# Editing an antibody against a histidine kinase

The target is an Actinomycetes histidine kinase, possibly a single domain of it.

Target: MAAALSALIADSPVPVDLRVPDDTSVPAAVEAAAYFVVSEALTNAAKHAGAQRCEVTLAGTADGGLTVRVRDDGRGGADPDGAGLDGLRRRVEALDGILSVQSPAGGPTVLSAEFPCAS

The binder is an antibody Fv.

Starting design: VH: EVQLVESGGGLVQPGGSLRLSCAASGFSLSNYGIHWVRQAPGKGLEWVAATDKGGAETTYADSVKGRFTISADTSKNTAYLQMNSLRAEDTAVYYCARGTPEEFWVFDYWGQGTLVTVSS VL: DIQMTQSPSSLSASVGDRVTITCRASQSVIDNLAWYQQKPGKAPKLLIYSVDDLQSGVPSRFSGSRSGTDFTLTISSLQPEDFATYYCQQYFKGSTFGQGTKVEIK

Predicted complex (target, then binder):
Amino acid sequence: MAAALSALIADSPVPVDLRVPDDTSVPAAVEAAAYFVVSEALTNAAKHAGAQRCEVTLAGTADGGLTVRVRDDGRGGADPDGAGLDGLRRRVEALDGILSVQSPAGGPTVLSAEFPCAS
Amino acid sequence: EVQLVESGGGLVQPGGSLRLSCAASGFSLSNYGIHWVRQAPGKGLEWVAATDKGGAETTYADSVKGRFTISADTSKNTAYLQMNSLRAEDTAVYYCARGTPEEFWVFDYWGQGTLVTVSS
Amino acid sequence: DIQMTQSPSSLSASVGDRVTITCRASQSVIDNLAWYQQKPGKAPKLLIYSVDDLQSGVPSRFSGSRSGTDFTLTISSLQPEDFATYYCQQYFKGSTFGQGTKVEIK
């Protein structure tokens, strides 16, 4: 997971500060979903928000799940309940996860997802 | 030095109106969200309203929606809370608070508060 | 609506004691949780955000943790200036505060 995210970050047109835990063991499906969340959030930051910098943080939870956070310094204004985020929300929820998007006008946009450990 | 100073509180009858001011210094309202949070006497904190950077958009708690209006005047570096149709349950100390650059809903600086009393 | 339930409502402790205060969310708020301290007659002061990130200038005796929907504020060695009421705040969807925990020095 860390290597794939580092490669994704390296190709990003926007500088990205990445924090990934050293010792996280999650199912392959959760890793793929986390990668998708980060990739989509970075794409949105670059293409839609006009962001100059992003922060990506992954953390394991005490019960074996995974938390993903992406913050960009772009213009904000994304509707957390809007149709443009439906695909992302459905992917997170398919793994019994939850998604939060906070995007006040003028920014920042903070996207958070959490995946439980089981199934 | 970051400061927020509320003013405009006082005694008002039910159904009356009052306008609170929040004068900011040490930072520009163009760059920060501003929130109003109230605390009824002897009670906890209740978020009331927010405006995004520079007054672009506003959000309200259900308890005040339609009665209160938050606004910002960036040329005066001052936010306002217009309170209409006031009720006894609106009696509280009203604080203005600044959201952080990183987390809009995390309040790193608060004013000293201004007391609003709604009483017959 | 996300409800935040703090416990205990009040506690008494001696200087030097380890104090824990808990806050339970009615649903997951991920790590979108902050802690504030309020002394009588004063405005609240931010202590911790994102569960365990200390605000600048906050003493290291304050710490935060999470287990599922349960969040804990810990004061490792209580000082006289820590007499106050403490509030948790979720900011996953809007903002909701817990009802407060009053800490009294014995």

Binder residues are marked HC (heavy chain) or LC (light chain), numbered sequentially along each; unmarked residues are the target's. All structures and binding effects here come from computation, not experiment.

The Fv sits across a sheet and an adjoining loop. CDR-H2 meets the loop at Pro104, Ala105 and Gly106, while HC Glu103 in CDR-H3 forms salt bridges with Arg69 and Arg71 on the sheet. CDR-L1 and CDR-L3 cover the strands around Ile98, Gln102 and Ser112, and framework LC Arg66 pairs with Glu114.

Each mutant is compared with the template, the best design so far.

## HC Phe104→Leu + LC Ser28→Thr + LC Asn32→Phe

Problem: HC Phe104 packs against Pro104, LC Ser28 grazes Ile98 and Glu114, and LC Asn32 hydrogen-bonds to Arg69. Do these edits improve predicted binding?

Solution: No, it falls sharply, and the template stays. The mutant has no reliable pose, so contacts cannot identify the responsible edit.

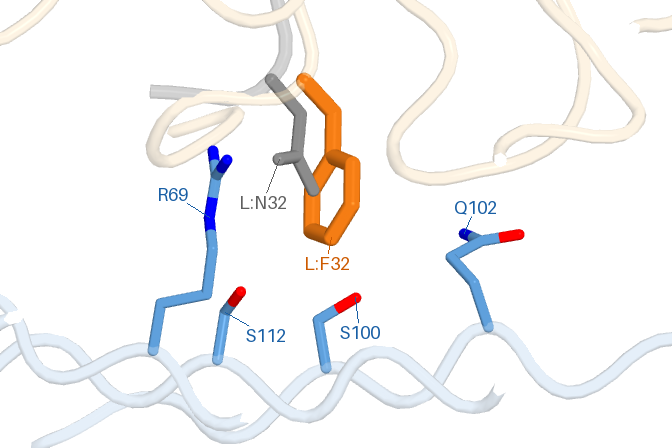
LC Asn32→Phe near Arg69, Ser100 and Gln102, with the old side chain gray, the new orange and target residues blue. Only one of the repeated predictions is pictured each time, with dashes for its possible hydrogen bonds; the text follows the consensus of the predictions, so the two can differ.

## HC Asp52→Asn + HC Trp105→Asp

Problem: HC Asp52 rests against Pro104 and Ala105, hydrogen-bonding to the latter's backbone. HC Trp105 brushes Gln102. Does this mutant enhance modelled binding?

Solution: No, it reduces it. HC Asn52 keeps the hydrogen bond but loses the packing, and HC Asp105 still only brushes Gln102. Lost packing may matter, as may removing a large ring that could support CDR-H3.

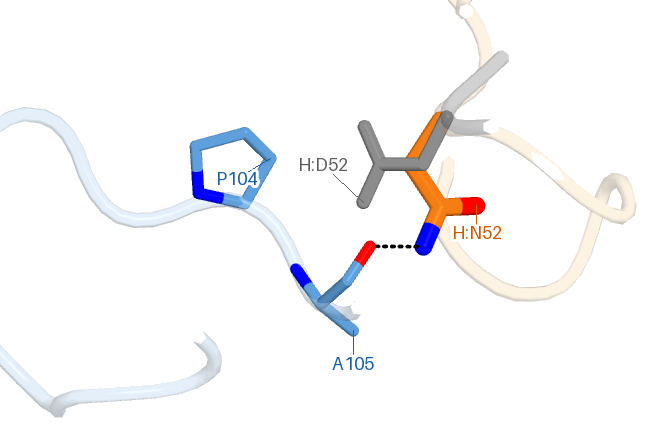
HC Asp52→Asn beside Pro104 and Ala105.

## HC Glu102→Pro + HC Phe104→Leu

Problem: HC Glu102 lies against Arg71 and hydrogen-bonds to it through its own backbone; HC Phe104 covers Pro104. Could these edits cost predicted grip?

Solution: Yes, a great deal, and no dependable pose emerges. Proline may distort the backbone that meets Arg71, and leucine lacks the flat face an aromatic ring offers Pro104.

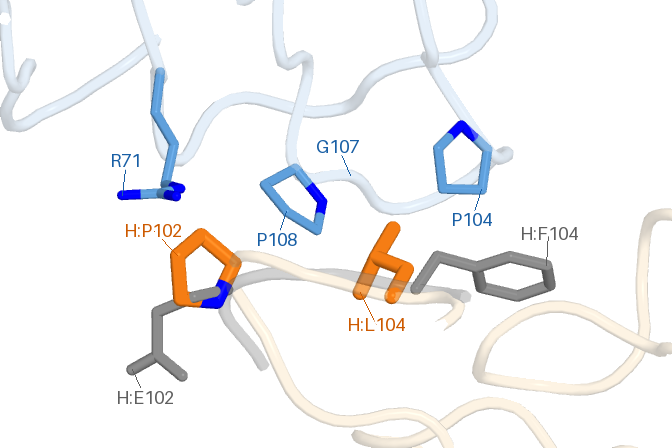
HC Glu102→Pro + HC Phe104→Leu, overlaid on the template's pose near Arg71 and Pro104.

## HC Glu103→Asp + LC Ile30→Arg

Problem: HC Glu103 bridges Arg69 and Arg71, while LC Ile30 nestles against Ile98, Ser112, Ala113 and Glu114. What is the computed verdict?

Solution: Strongly detrimental, with the placement uncertain. The shorter aspartate may not reach both arginines, and arginine brings a long, charged chain where a compact hydrophobic one fits.

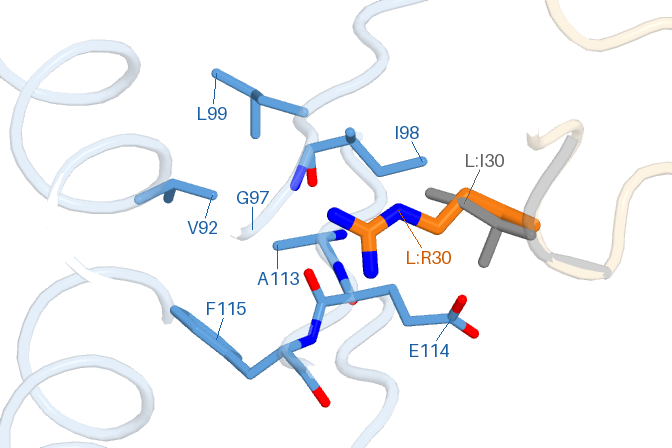
LC Ile30→Arg, overlaid on the template's pose near Ile98, Ala113 and Glu114.

## LC Asp31→Ile + LC Asn32→Phe

Problem: LC Asp31 lightly touches Thr67 and Arg69, and LC Asn32 hydrogen-bonds to Arg69. What is the predicted binding outcome?

Solution: A large reduction, without a trustworthy pose. Removing both polar groups near Arg69 may leave its charge poorly accommodated, though neither edit is tested alone.

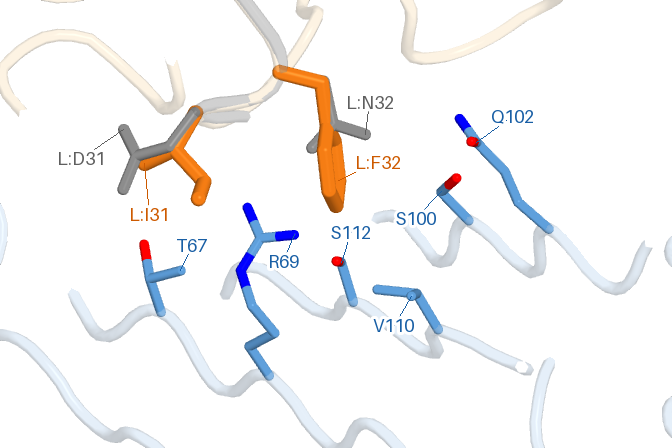
LC Asp31→Ile + LC Asn32→Phe, overlaid on the template's pose near Thr67, Arg69 and Gln102.

## HC Phe104→Leu + LC Asn32→Ile

Problem: These edits replace the ring on Pro104 and the amide bonded to Arg69. If you are choosing a mutant to order, should you expect better or worse binding?

Solution: Much worse, by prediction, and the pose is unresolved. HC Phe104→Leu again accompanies a steep drop, making it a suspect, although LC Ile32 could contribute.

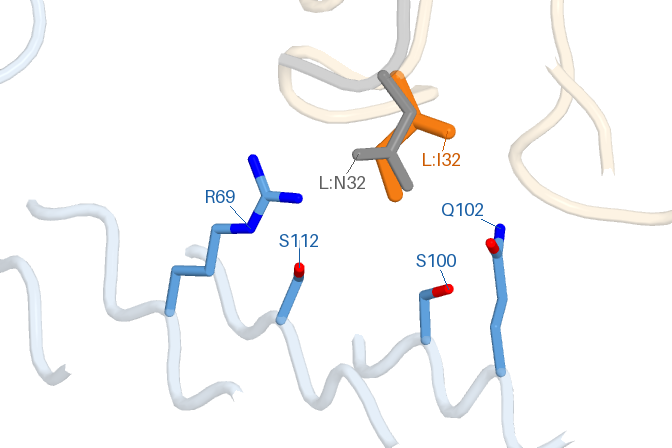
LC Asn32→Ile near Arg69, Ser100 and Gln102.

## HC Lys53→Tyr + LC Asp31→Gln + LC Phe92→Asp

Problem: HC Lys53 packs and hydrogen-bonds at Gly106, and LC Asp31 skims Thr67 and Arg69. LC Phe92 lies along Ile98, Leu99 and Ser100, its backbone bonding to Ser100 and Gln102. Does predicted binding go up?

Solution: No, it goes down. HC Tyr53 touches Gly106 and Gly107, bonding to the latter's backbone, while LC Gln31 finds no lasting contact. LC Asp92 only hydrogen-bonds to Ser100, and LC Ile30 loses Ala113. Reduced hydrophobic cover of the sheet is a plausible cause.

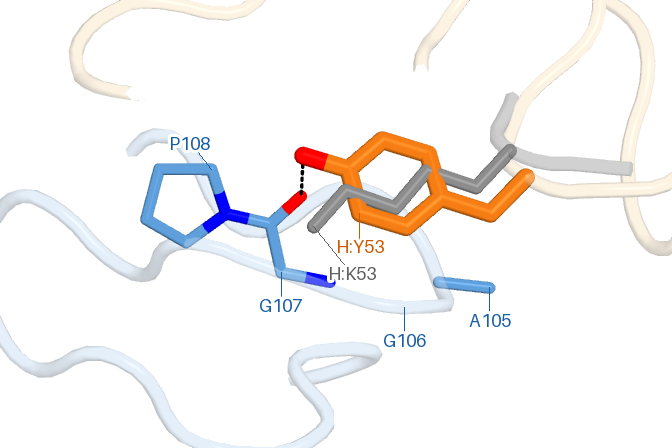
HC Lys53→Tyr beside Ala105, Gly106 and Gly107.

## HC Glu57→Ser + LC Asp31→Leu + LC Phe92→Lys

Problem: HC Glu57 leans on Ala105, LC Asp31 grazes Thr67 and Arg69, and LC Phe92 covers Ile98 through Ser100. Does this mutant enhance computed binding?

Solution: No, it reduces it greatly, leaving no credible pose. Losing an acid near Arg69 and putting a charge on the Ile98 strand could each hurt.

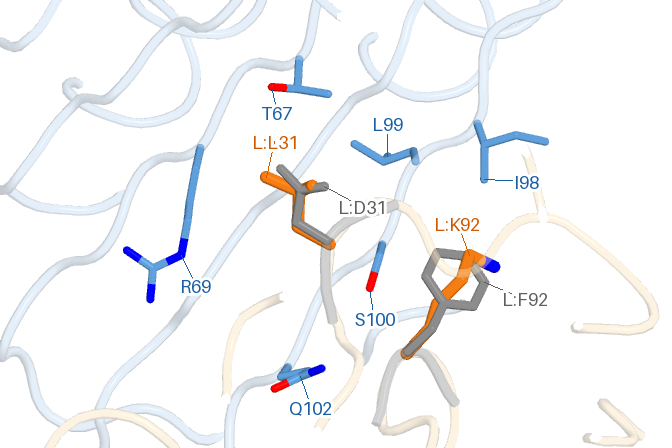
LC Asp31→Leu + LC Phe92→Lys near Arg69, Ile98 and Ser100.

## HC Glu102→Arg + LC Asp53→Glu

Problem: HC Glu102 contacts Arg71 through packing and a backbone hydrogen bond. LC Asp53, in CDR-L2, has no persistent target contact. Could these edits loosen the modelled grip?

Solution: No, it tightens, and both edits enter the template. HC Arg102 keeps the Arg71 contacts and adds a salt bridge to Glu55, which apparently outweighs having like charges close together. LC Glu53 still makes no stable contact, so the arginine is the likelier contributor, though it is not isolated.

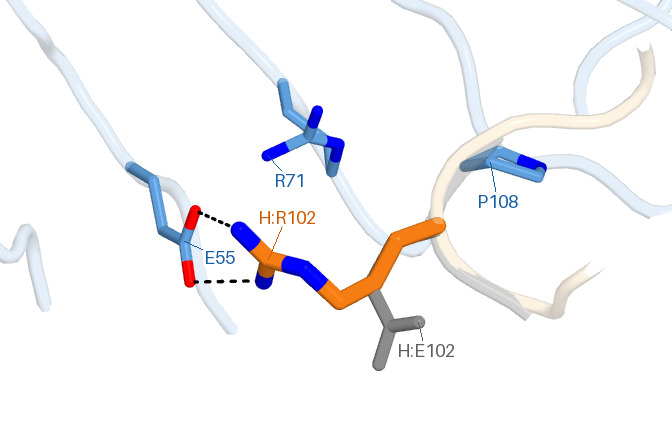
HC Glu102→Arg beside Glu55, Arg71 and Pro108.

## LC Ile30→Phe + LC Asp31→Pro + LC Phe92→Met

Problem: LC Ile30 now packs against Thr67, Ile98 and Ser112 through Glu114. LC Asp31 brushes Thr67 and Arg69, and LC Phe92 rests on Ile98 and Ser100, with backbone bonds to Ser100 and Gln102. What verdict does the prediction give?

Solution: Severely detrimental, with no settled pose. A ring may crowd the LC Ile30 site, and proline may reshape CDR-L1; methionine's role is unclear.

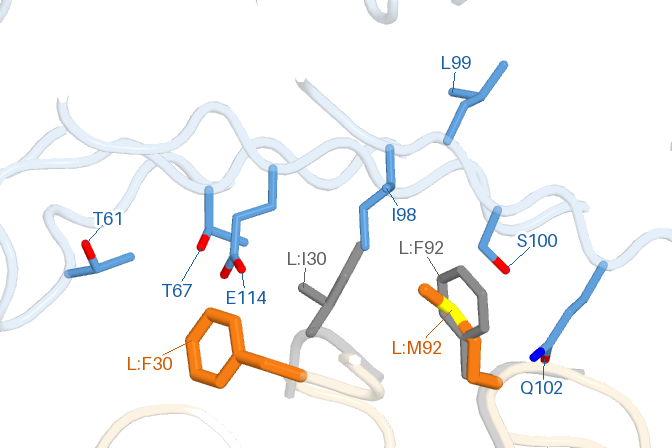
LC Ile30→Phe + LC Phe92→Met, overlaid on the template's pose near Thr67, Ile98 and Ser100.

## LC Asn32→Phe + LC Phe92→Ile

Problem: In this template LC Asn32 only skims Ser100 and Gln102, while LC Phe92 keeps its packing and backbone bonds along that strand. What happens to predicted binding?

Solution: It improves, and both edits carry forward. LC Phe32 spreads over Gln102, Val110 and Ser112. LC Ile92 retains only packing on Ser100, and LC Ser28 loses a hydrogen bond to Glu114. The new ring's coverage probably compensates. Since it also appears in earlier, much poorer mutants, context seems to matter: here LC Asp31 and HC Phe104 both remain, and the smaller LC Ile92 may make room.

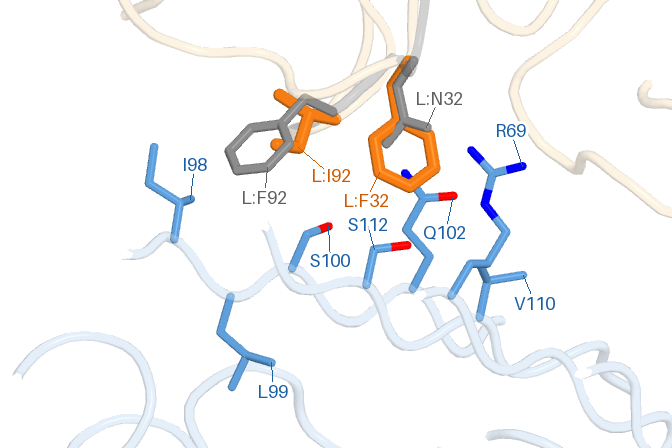
LC Asn32→Phe + LC Phe92→Ile near Ser100, Gln102, Val110 and Ser112.

## HC Gly54→Val + HC Pro101→Glu + LC Ser28→Leu

Problem: HC Gly54 has no regular target contact, HC Pro101 grazes Pro108, and LC Ser28 brushes Ile98 and Glu114. Would ordering this mutant be expected to bring better or worse binding?

Solution: Better, by prediction, and it becomes the template. HC Val54 packs against Ala105, LC Leu28 against Ile98, and LC Ile30 regains Thr67. HC Glu101 merely grazes Pro108. Added hydrophobic contact at the edges seems to outweigh HC Asp52 losing its Pro104 packing and Ala105 hydrogen bond.

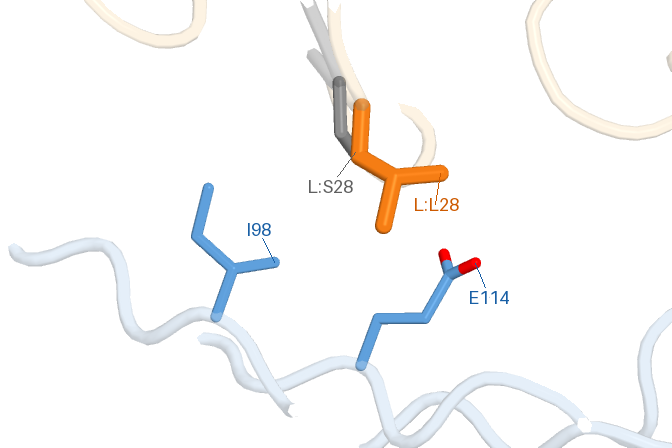
LC Ser28→Leu beside Ile98 and Glu114.

## HC Glu57→Ile + LC Phe32→Pro + LC Tyr91→Arg

Problem: HC Glu57 skims Pro104 and Ala105. LC Phe32 covers Arg69, Gln102, Val110 and Ser112, and the LC Tyr91 backbone bonds to Gln102. Do these edits raise computed binding?

Solution: No, it plunges, and no convincing pose remains. Proline probably cannot replace the ring's broad coverage, and LC Arg91 adds positive charge toward a face already bearing arginines.

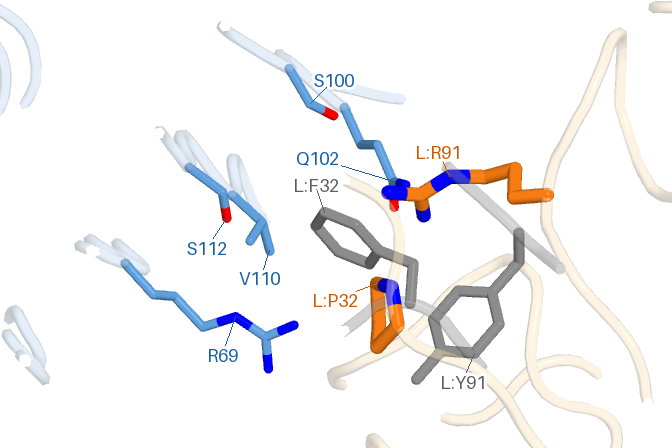
LC Phe32→Pro + LC Tyr91→Arg, overlaid on the template's pose near Arg69, Gln102 and Val110.

## HC Arg102→Phe + HC Glu103→Asp

Problem: HC Arg102 pairs with Glu55 and holds Arg71, while HC Glu103 bridges Arg69 and Arg71. Does this mutant enhance predicted binding?

Solution: No, it reduces it greatly. HC Phe102 only brushes Arg71, Asp73, Pro108 and Val110, and HC Asp103 reaches Arg71 alone. Other contacts appear: HC Lys53 with Gly107, LC Ser50 with Arg71, and LC Glu53 with Arg19. They apparently cannot replace the salt bridges to Glu55 and Arg69.

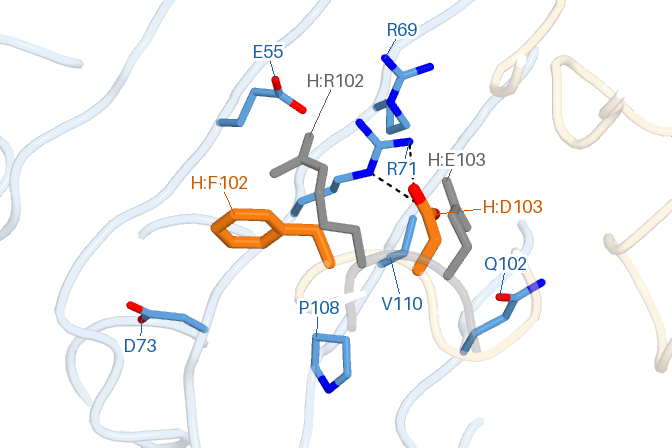
HC Arg102→Phe + HC Glu103→Asp near Glu55, Arg69 and Arg71.

## HC Glu57→Asp + HC Phe104→Leu + LC Ile92→Tyr

Problem: HC Glu57 lightly touches Pro104 and Ala105, HC Phe104 sits on Pro104, and LC Ile92 on Ser100. Could these edits cost modelled grip?

Solution: Yes, it loosens markedly. HC Asp57 grazes Ala105, HC Leu104 still meets Pro104, and HC Asp52 recovers its Ala105 hydrogen bond. LC Tyr92 covers Ile98 and Ser100 and bonds to the Leu99 backbone, but LC Phe32 loses Val110. Crowding between these rings or poorer leucine packing is possible, but the contacts hardly explain so large a drop.

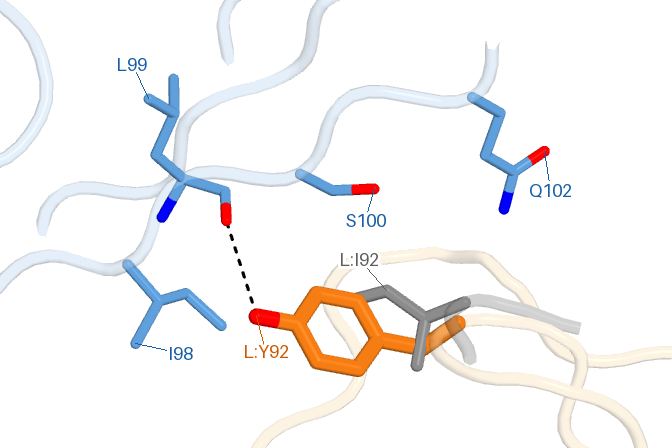
LC Ile92→Tyr beside Ile98, Leu99 and Ser100.

## HC Val54→Pro + LC Leu28→Tyr

Problem: HC Val54 rests against Ala105 and LC Leu28 against Ile98. What is the computed verdict?

Solution: Detrimental, so the template stands. HC Pro54 falls out of contact, and although LC Tyr28 keeps Ile98, LC Ile30 loses Thr67. The restored HC Asp52 hydrogen bond to Ala105 seems not to offset the lost packing.

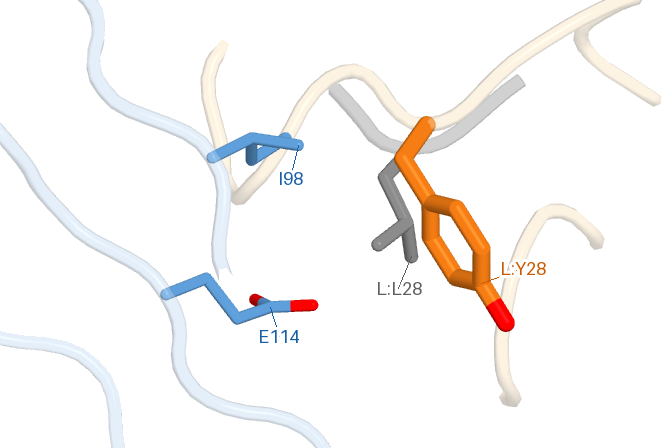
LC Leu28→Tyr beside Ile98 and Glu114.

## The final design

The best design carries HC Gly54→Val + HC Pro101→Glu + HC Glu102→Arg + LC Ser28→Leu + LC Asn32→Phe + LC Asp53→Glu + LC Phe92→Ile. It is predicted to bind far better than the start, with a confidently modelled interface.

Final sequence: VH: EVQLVESGGGLVQPGGSLRLSCAASGFSLSNYGIHWVRQAPGKGLEWVAATDKVGAETTYADSVKGRFTISADTSKNTAYLQMNSLRAEDTAVYYCARGTEREFWVFDYWGQGTLVTVSS VL: DIQMTQSPSSLSASVGDRVTITCRASQLVIDFLAWYQQKPGKAPKLLIYSVDELQSGVPSRFSGSRSGTDFTLTISSLQPEDFATYYCQQYIKGSTFGQGTKVEIK

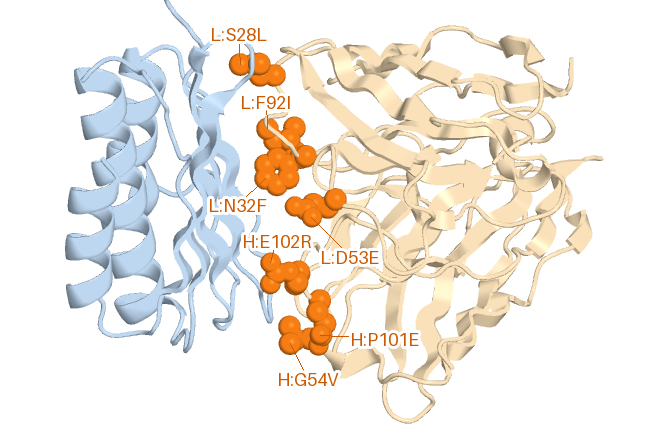
The whole final complex, with the target pale blue, the binder pale orange and changed side chains as orange spheres.

## What this target wants

The predictions favor matched charges on the sheet: HC Arg102 for Glu55, a long acid at HC Glu103 for Arg69 and Arg71, and LC Arg66 for Glu114. LC Asp31 also forms a salt bridge with Arg69 in the final model.

Beside these, they favor hydrophobic cover: branched side chains at LC Leu28 and LC Ile30 around Ile98, a ring at LC Phe32 over Gln102 and Val110, and compact LC Ile92 on Ser100. On the target's loop, they favor aromatic HC Phe104 against Pro104 and HC Val54 against Ala105. HC Lys53 bonds to the Gly106 backbone, and the LC Tyr91 backbone to Gln102.

Because edits always come in combination, individual credit remains an inference. The predictions disfavor mutants that shorten HC Glu103, swap HC Phe104 for leucine, remove LC Asp31, enlarge LC Ile30, charge LC position 92, or introduce proline at contacting loop positions.